The Neisseria KilA-N domain-containing protein presents this binder with a long, mostly greasy surface. At one end, strands expose Phe7, Phe9, Val14 and Phe16. Beside them lies a helical groove lined by Ala90, Ile91, Phe101 and Trp104, which runs on to Leu112 and Leu113. Charged and polar groups, among them Arg58, Lys88, Gln5 and Gln108, sit around this surface. Everything said here about structure and binding is computed, and nothing has been measured.

Target sequence: MNQVQSFNFGNIAVSFREDGYLNATQIAAHFGKLPKDYLKTEQTQQYISALAESLSERTKILTDENQLVIVKKGNSKNFTQGTWLHPKLAIHFARWLDPKFAVWCDEQIEALLNGKVSDGPAAKTTA

The binder is a minibinder of 71 residues, folded as three helices. Helix 1 lies along the groove and supplies most of the interface, while helices 2 and 3 add contacts at its two sides.

Starting binder sequence: NNNSSKKIPETKIQYLLIKILFLTYGLEKTKDPKEKEKILKELEKLARYMAKNEQLDKMRRRVLKIIKKFR

Here is the predicted structure of the unmutated complex.
Amino acid sequence: MNQVQSFNFGNIAVSFREDGYLNATQIAAHFGKLPKDYLKTEQTQQYISALAESLSERTKILTDENQLVIVKKGNSKNFTQGTWLHPKLAIHFARWLDPKFAVWCDEQIEALLNGKVSDGPAAKTTA
Amino acid sequence: NNNSSKKIPETKIQYLLIKILFLTYGLEKTKDPKEKEKILKELEKLARYMAKNEQLDKMRRRVLKIIKKFR
């Protein structure tokens, strides 16, 4: 029954569902923003539509836009209040929060995917 | 622990990326040693999970570097 994992870092709260959904409300508040402001833009709505189409094509299962953004109201033992974003939408959302944060996120993702182990010229030049 | 050639689902990779992103952000922002240790322990757990599949090895190596930087 424990489907949510939460972390608190000073005034930052971050919660994840085990299936990867991210609580956008908690993170947006740290940046002084609201998830509704992200969701209301035409660019975001077009992105959500394209993502739902892409996922539907890849899984051969119709993915509704309502599965990418889940709004829960009221806290209970079984769920946490907030706007929850599918993992693939969550990265797009993270880049919207702040331009410096977006650049930082892109750098971290690149390093994570490429396994970068040095911060400059290689300490050793041979393979 | 057999490193088969099975591909990790893209959604799982995105989940790992997002989680590591925000945990690392928390490491850079917090000044509380208790919060730092909690984050570091979670990153170590993720690294152990990633050791189970060679397709995650690049990501695992980066996470280990992050852990070392903040310990």

The first candidate carries Phe22→Gly, in the middle of helix 1. Under this edit, the predicted affinity of the binder moves sharply downward. In the starting design, Phe22 fills a pocket formed by the target's Val14, Leu22, Ile27 and Phe101. Glycine has no side chain to put there, and the model no longer places the complex with confidence. The likely reason is the emptied pocket. The starting design remains the current lead.

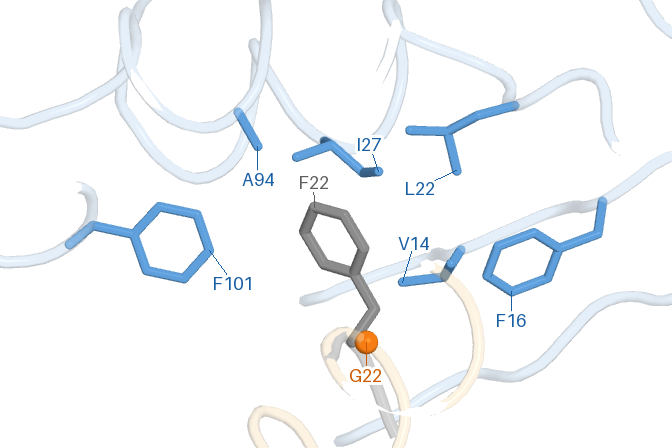
Phe22→Gly laid onto the earlier design's pose, with the old side chain in gray, the new residue in orange and target residues including Val14, Ile27 and Phe101 in blue. Throughout, dashed lines are the polar contacts of just the one model drawn; the description keeps to bonds found in a majority of the models.

The next candidate joins Thr24→Trp on helix 1 with Glu42→Gln on helix 2. Under this pair, predicted affinity for the target goes down. Trp24 keeps the contact with the target's Trp104 and adds Gln108. Gln42 still touches Phe7 but loses the hydrogen bond that Glu42 makes to Gln5. Tyr25 also loses its hydrogen bond to His30. The two edits came together, so the loss cannot be assigned to either, and the lead stands.

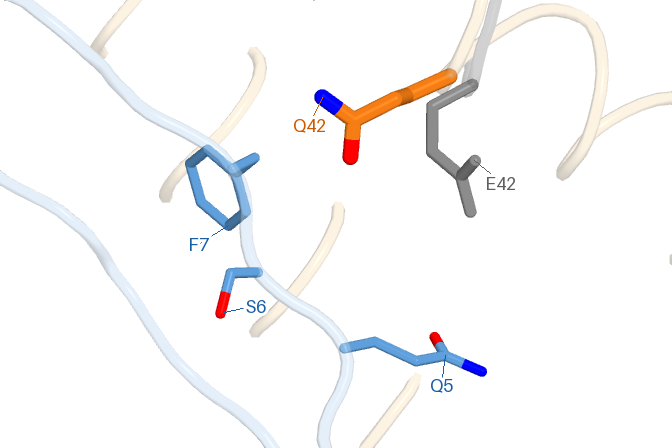
Glu42→Gln beside the target's Gln5, Ser6 and Phe7.

Ile18→Leu moves a branch point by one carbon on helix 1. The interface with the target after this edit is plausibly less stable, by prediction. Ile18 rests against the target's Phe16, Leu22, Ala90 and Ile91; Leu18 keeps all of these but Leu22. Since the two side chains are equally greasy and equal in size, shape is the probable difference. The lead is unchanged.

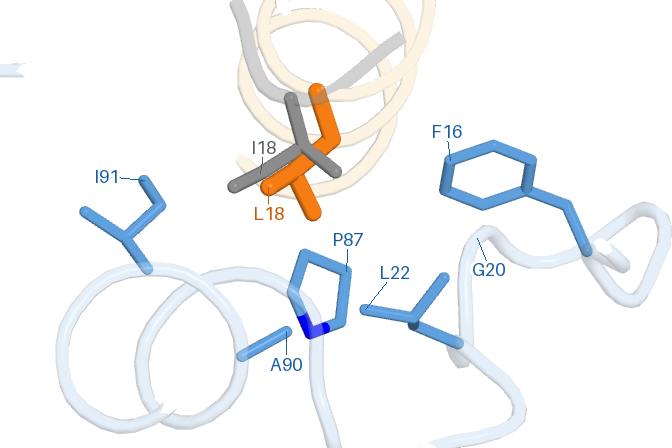
Ile18→Leu among target residues including Phe16, Leu22, Ala90 and Ile91.

Glu28→Gln, near the end of helix 1, removes a negative charge and keeps nearly the same size. The variant shows essentially unchanged predicted binding to the target. Glu28 only rests against Trp104, with no charged partner on the target, and Gln28 makes that contact more loosely. The charge therefore seems to matter little here. With no gain, the edit is not carried forward.

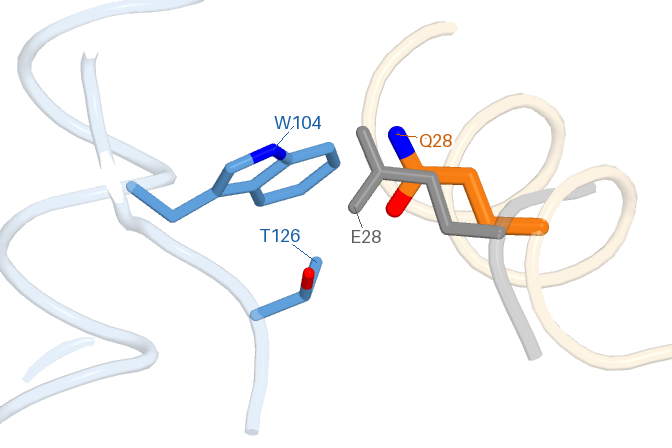
Glu28→Gln near the target's Trp104 and Thr126.

Lys19→Met, also on helix 1, trades a charged chain for a greasy one of similar length. All told, the variant is predicted to bind the target much more weakly. Lys19 lies against Phe7 and Phe16 while hydrogen-bonding to Gln5. Methionine could still cover the aromatic rings, but it cannot replace that hydrogen bond, which may be what is missed. No reliable complex is modelled, so the new contacts cannot be read, and the lead stays.

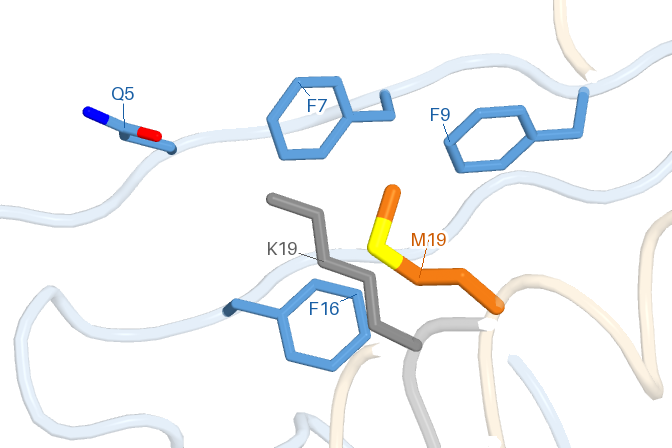
Lys19→Met beside target residues Gln5, Phe7, Phe9 and Phe16.

Tyr25→Val cuts a large aromatic residue on helix 1 down to a small branched one. For this binder, the edit strongly hinders binding in the prediction. Tyr25 touches Ile12, His30, Phe31, Phe101 and Trp104 of the target and hydrogen-bonds to His30. Valine has neither the reach nor the hydroxyl to do all this, a plausible cause of the collapse, and the modelled complex becomes uncertain. The lead holds.

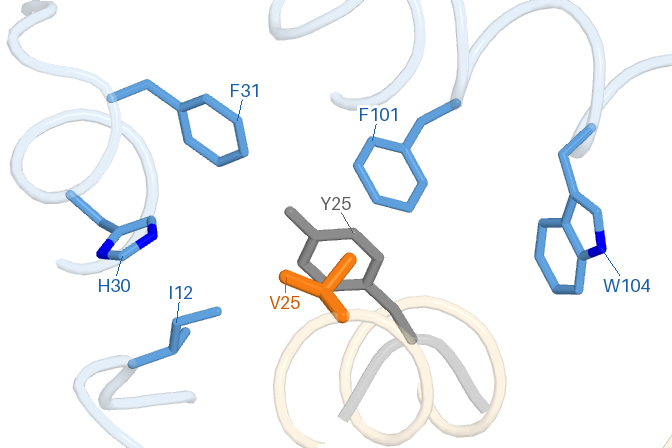
Tyr25→Val among the target's Ile12, His30, Phe31, Phe101 and Trp104.

Thr24→Lys returns to the helix 1 position facing Trp104, this time alone. Under this edit, the predicted affinity of the binder hardly moves. Lys24 keeps Trp104 and gains both contact and a hydrogen bond with Gln108. Against that, Ile18 gives up Phe16 and Leu22, and Tyr25 gives up Phe31. The new polar contact may simply be offset by these losses. The edit is left out of the lead.

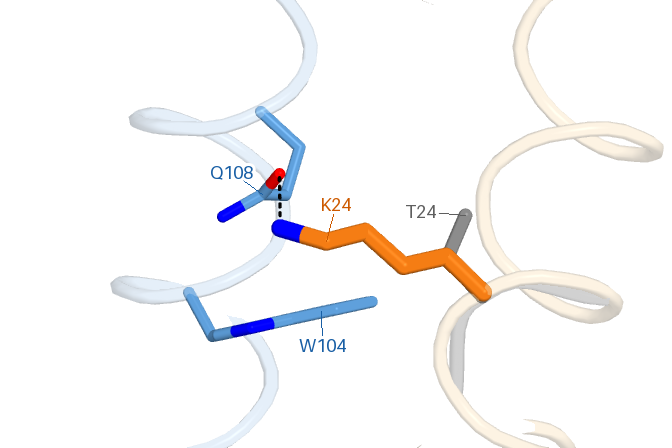
Thr24→Lys beside the target's Trp104 and Gln108.

Two edits on helix 2 arrive together: Lys38→Glu plus Glu42→Leu. Under the pair, predicted affinity for the target goes up. Lys38 has only a marginal contact with Ser6 and Phe7, and Glu38 has none that persists. Leu42 gives up the hydrogen bond to Gln5 but keeps its place against Phe7, where a greasy side chain is a natural partner for an aromatic ring. That may contribute, though the pair leaves the credit unsettled. Both edits are carried forward, and this design becomes the current lead.

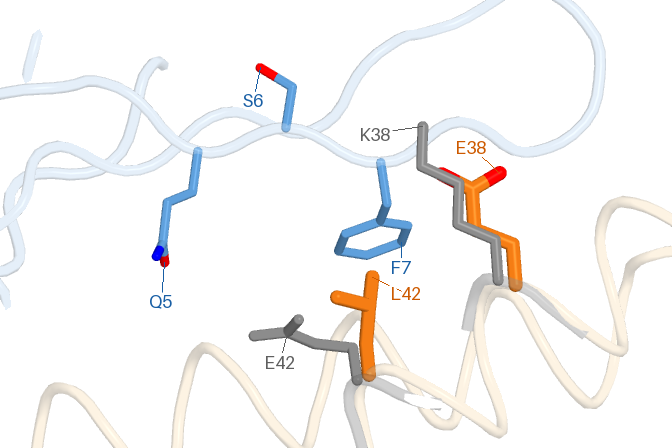
Glu42→Leu and Lys38→Glu near the target's Gln5, Ser6 and Phe7.

Leu23→Phe plus Lys29→Met adds bulk and grease along helix 1. The interface with the target after these edits is plausibly less stable, according to the model. Phe23 touches Phe7 just as Leu23 does, while Met29 gains a firmer hold on Phe9 than Lys29 has. Nothing in these contacts explains the decline, and neither edit can be blamed alone. The lead does not change.

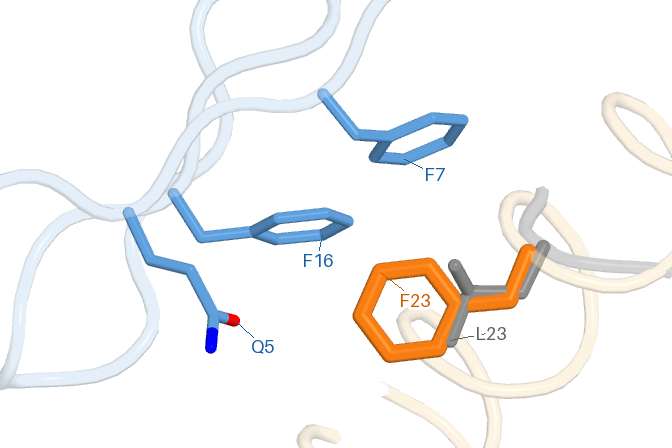
Leu23→Phe beside target residues Gln5, Phe7 and Phe16.

Phe22→Ile comes with Lys69→His, the latter on helix 3 at a position without a steady target contact. The double variant shows severely reduced predicted binding to the target. In the current lead, Phe22 reaches Val14, Leu22, Ile27, Ala94 and Phe101. Isoleucine is greasy too, but shorter, and may fall short of this pocket. The model gives no trustworthy placement, and the paired edit blurs the verdict. The lead is retained.

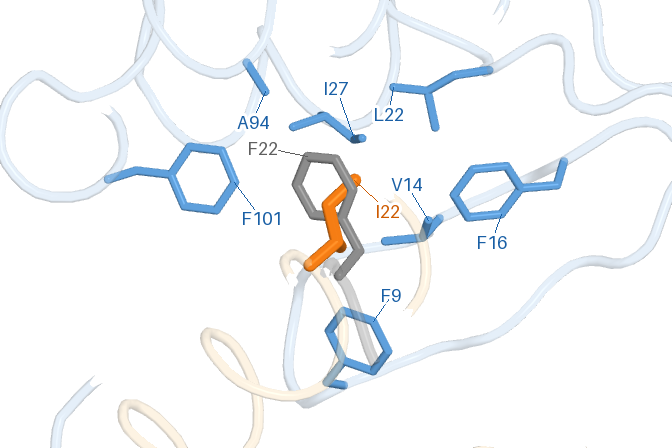
Phe22→Ile in the pocket formed by target residues including Val14, Ile27, Ala94 and Phe101.

Leu17→Ala trims helix 1 where it faces the target's Leu112 and Leu113. All told, the variant is predicted to bind the target more weakly. Leu17 covers both leucines, whereas Ala17 loses Leu113 and only grazes Leu112. The simplest inference is lost greasy contact, because alanine is too small to span the gap. The lead keeps Leu17.

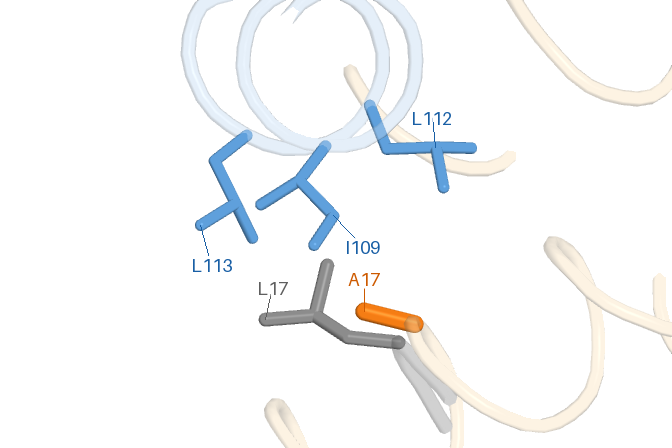
Leu17→Ala facing the target's Ile109, Leu112 and Leu113.

On helix 3, Arg62→Met is combined with Lys69→Asn. For this binder, the pair strongly hinders binding, by prediction. Arg62 hydrogen-bonds to Gln108 and lies along Ala111, Leu112 and Val117. Met62 retains contact with Gln108 and Leu112 but loses the hydrogen bond and the other two neighbors. Position 69 has no steady target contact before or after. The loss at 62 is thus the likelier cause, though not an isolated one, and the lead is kept.

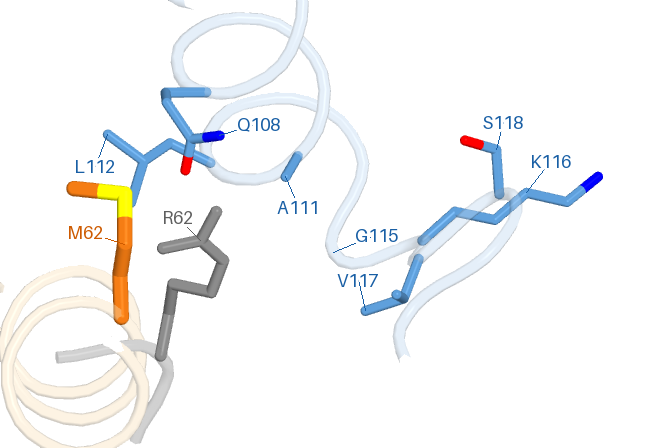
Arg62→Met near target residues including Gln108, Ala111, Leu112 and Val117.

Thr11→Ile places a larger, greasier side chain near the start of helix 1. Under this edit, the predicted affinity of the binder stays about where it was. Thr11 brushes His86 and Pro87, and Ile11 settles more firmly against both. The extra contact brings no visible return, perhaps because this spot contributes little. The lead retains threonine.

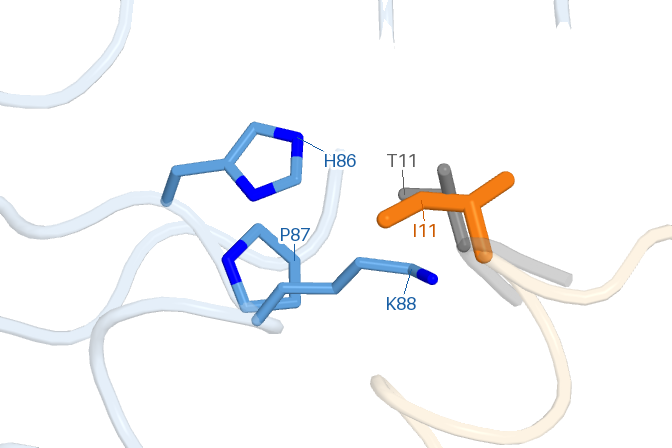
Thr11→Ile beside the target's His86, Pro87 and Lys88.

Tyr15→Glu on helix 1 is paired with Leu42→Val on helix 2. Under the two edits, predicted affinity for the target goes down. Tyr15 touches Phe16, Gly20 and Pro87; Glu15 keeps the last two but loses Phe16, where a charged side chain is a poor substitute for an aromatic one. Val42 still meets Phe7. Elsewhere, Lys19 loses its hydrogen bond to Gln5. The share owed to each edit remains unknown, and the lead is unaltered.

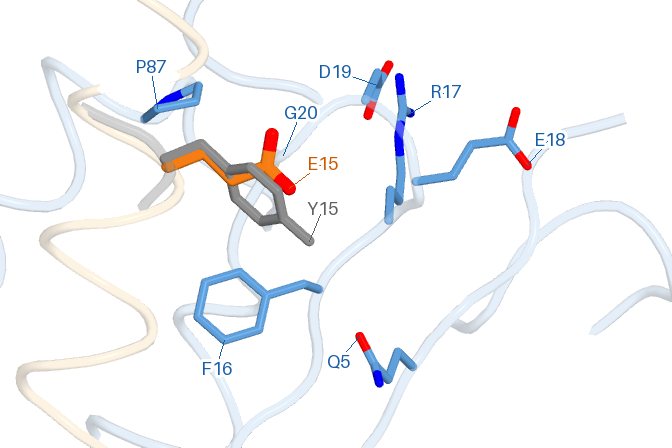
Tyr15→Glu near target residues including Phe16, Gly20 and Pro87.

Phe22→Met tests a long, flexible side chain in the central pocket. The interface with the target after this edit is plausibly more stable, as modelled. Phe22 touches Val14, Leu22, Ile27, Ala94 and Phe101. Met22 keeps Val14, Ile27 and Phe101, releases Leu22 and Ala94, and picks up Phe7 and Phe16. Its length and flexibility may let it follow the pocket toward those aromatic residues. The edit enters the current lead.

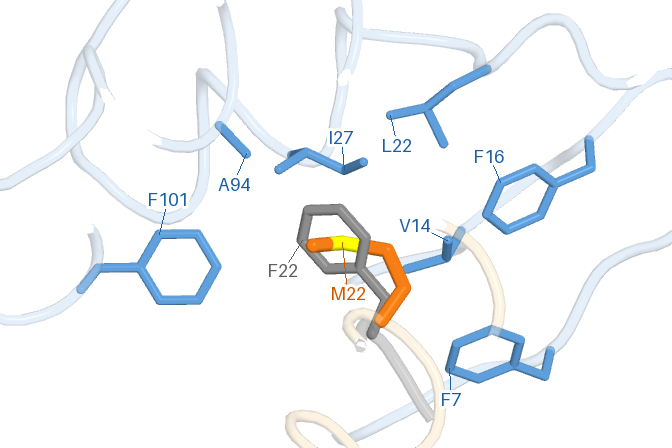
Phe22→Met among target residues including Phe7, Val14, Phe16, Ile27 and Phe101.

Leu21→Ile changes the branching of a helix 1 side chain without changing its size. The variant shows improved predicted binding to the target. Leu21 meets Trp104, Cys105, Gln108 and Ile109, and Ile21 keeps all but Cys105. Lys58 gains Asn114, while Met22 loses Phe101. This contact tally does not account for the gain, though the branched shape may suit the groove better. The edit is carried into the current lead.

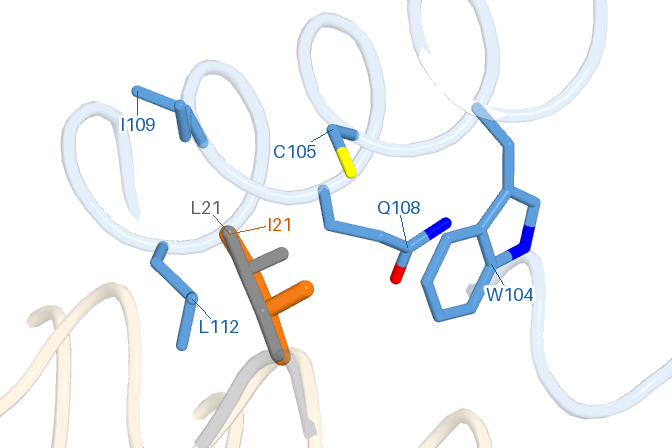
Leu21→Ile beside the target's Trp104, Cys105, Gln108, Ile109 and Leu112.

Met22→Val shortens the side chain in the central pocket. All told, the variant is predicted to bind the target far more weakly. Val22 is still listed against the same four residues as Met22: Phe7, Val14, Phe16 and Ile27. Tyr15 loses Phe16, and Lys58 loses Asn114. Contacts alone do not explain so large a drop, but valine's smaller bulk probably fills the pocket less well. The lead keeps Met22.

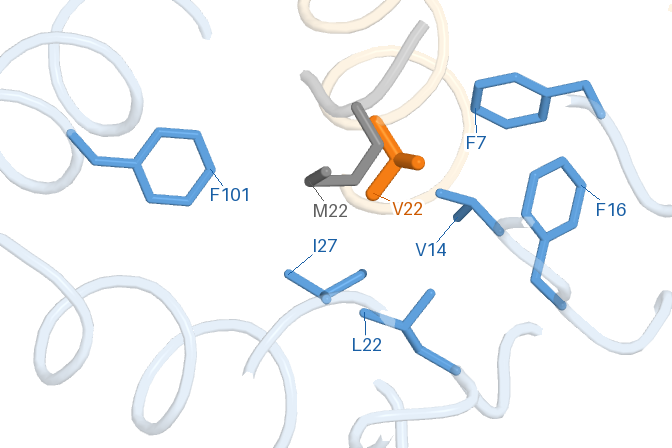
Met22→Val among target residues including Phe7, Val14, Phe16 and Ile27.

The best design overall therefore carries Lys38→Glu, Glu42→Leu, Phe22→Met and Leu21→Ile, and is predicted to bind far better than the starting design.

Final binder sequence: NNNSSKKIPETKIQYLLIKIIMLTYGLEKTKDPKEKEEILKLLEKLARYMAKNEQLDKMRRRVLKIIKKFR

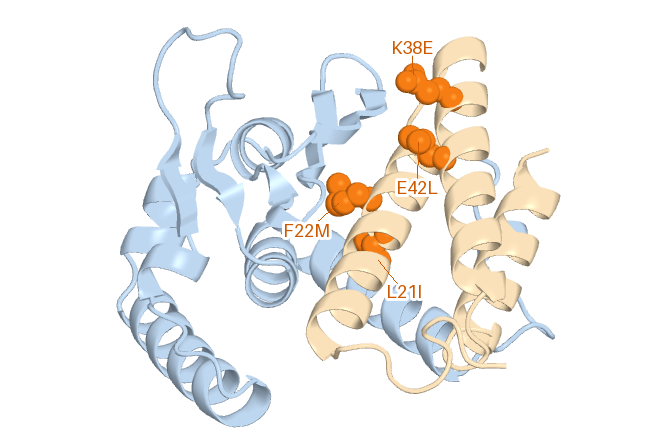
The whole complex, with the target in pale blue, the binder in pale orange and the side chains that differ from the start as orange spheres.

For this target, the predictions favor a binder whose first helix carries the interface with side chains fitted closely to the groove. Position 22 matters greatly: it calls for a long or large greasy residue, with methionine ahead of phenylalanine, while glycine and valine fail badly, as does isoleucine in a paired test. Tyr25 should keep its aromatic bulk and hydroxyl near His30 and Trp104, and Lys19 its polar end near Gln5. Branching deserves testing at each site, since isoleucine is favored over leucine at both 18 and 21. Leu17 needs enough size to cover Leu112 and Leu113.

Some lessons are less certain because edits were paired. Leucine at 42 looks suitable against Phe7, an aromatic residue at 15 looks preferable to an acid beside Phe16, and arginine at 62 looks better than methionine near Gln108. Positions 11 and 28 tolerate the single changes tried, as 24 tolerates lysine, so they offer little leverage. What the predictions advise against is hollowing out the central pocket, removing Lys19's polar group, or assuming that more contacts will mean tighter binding.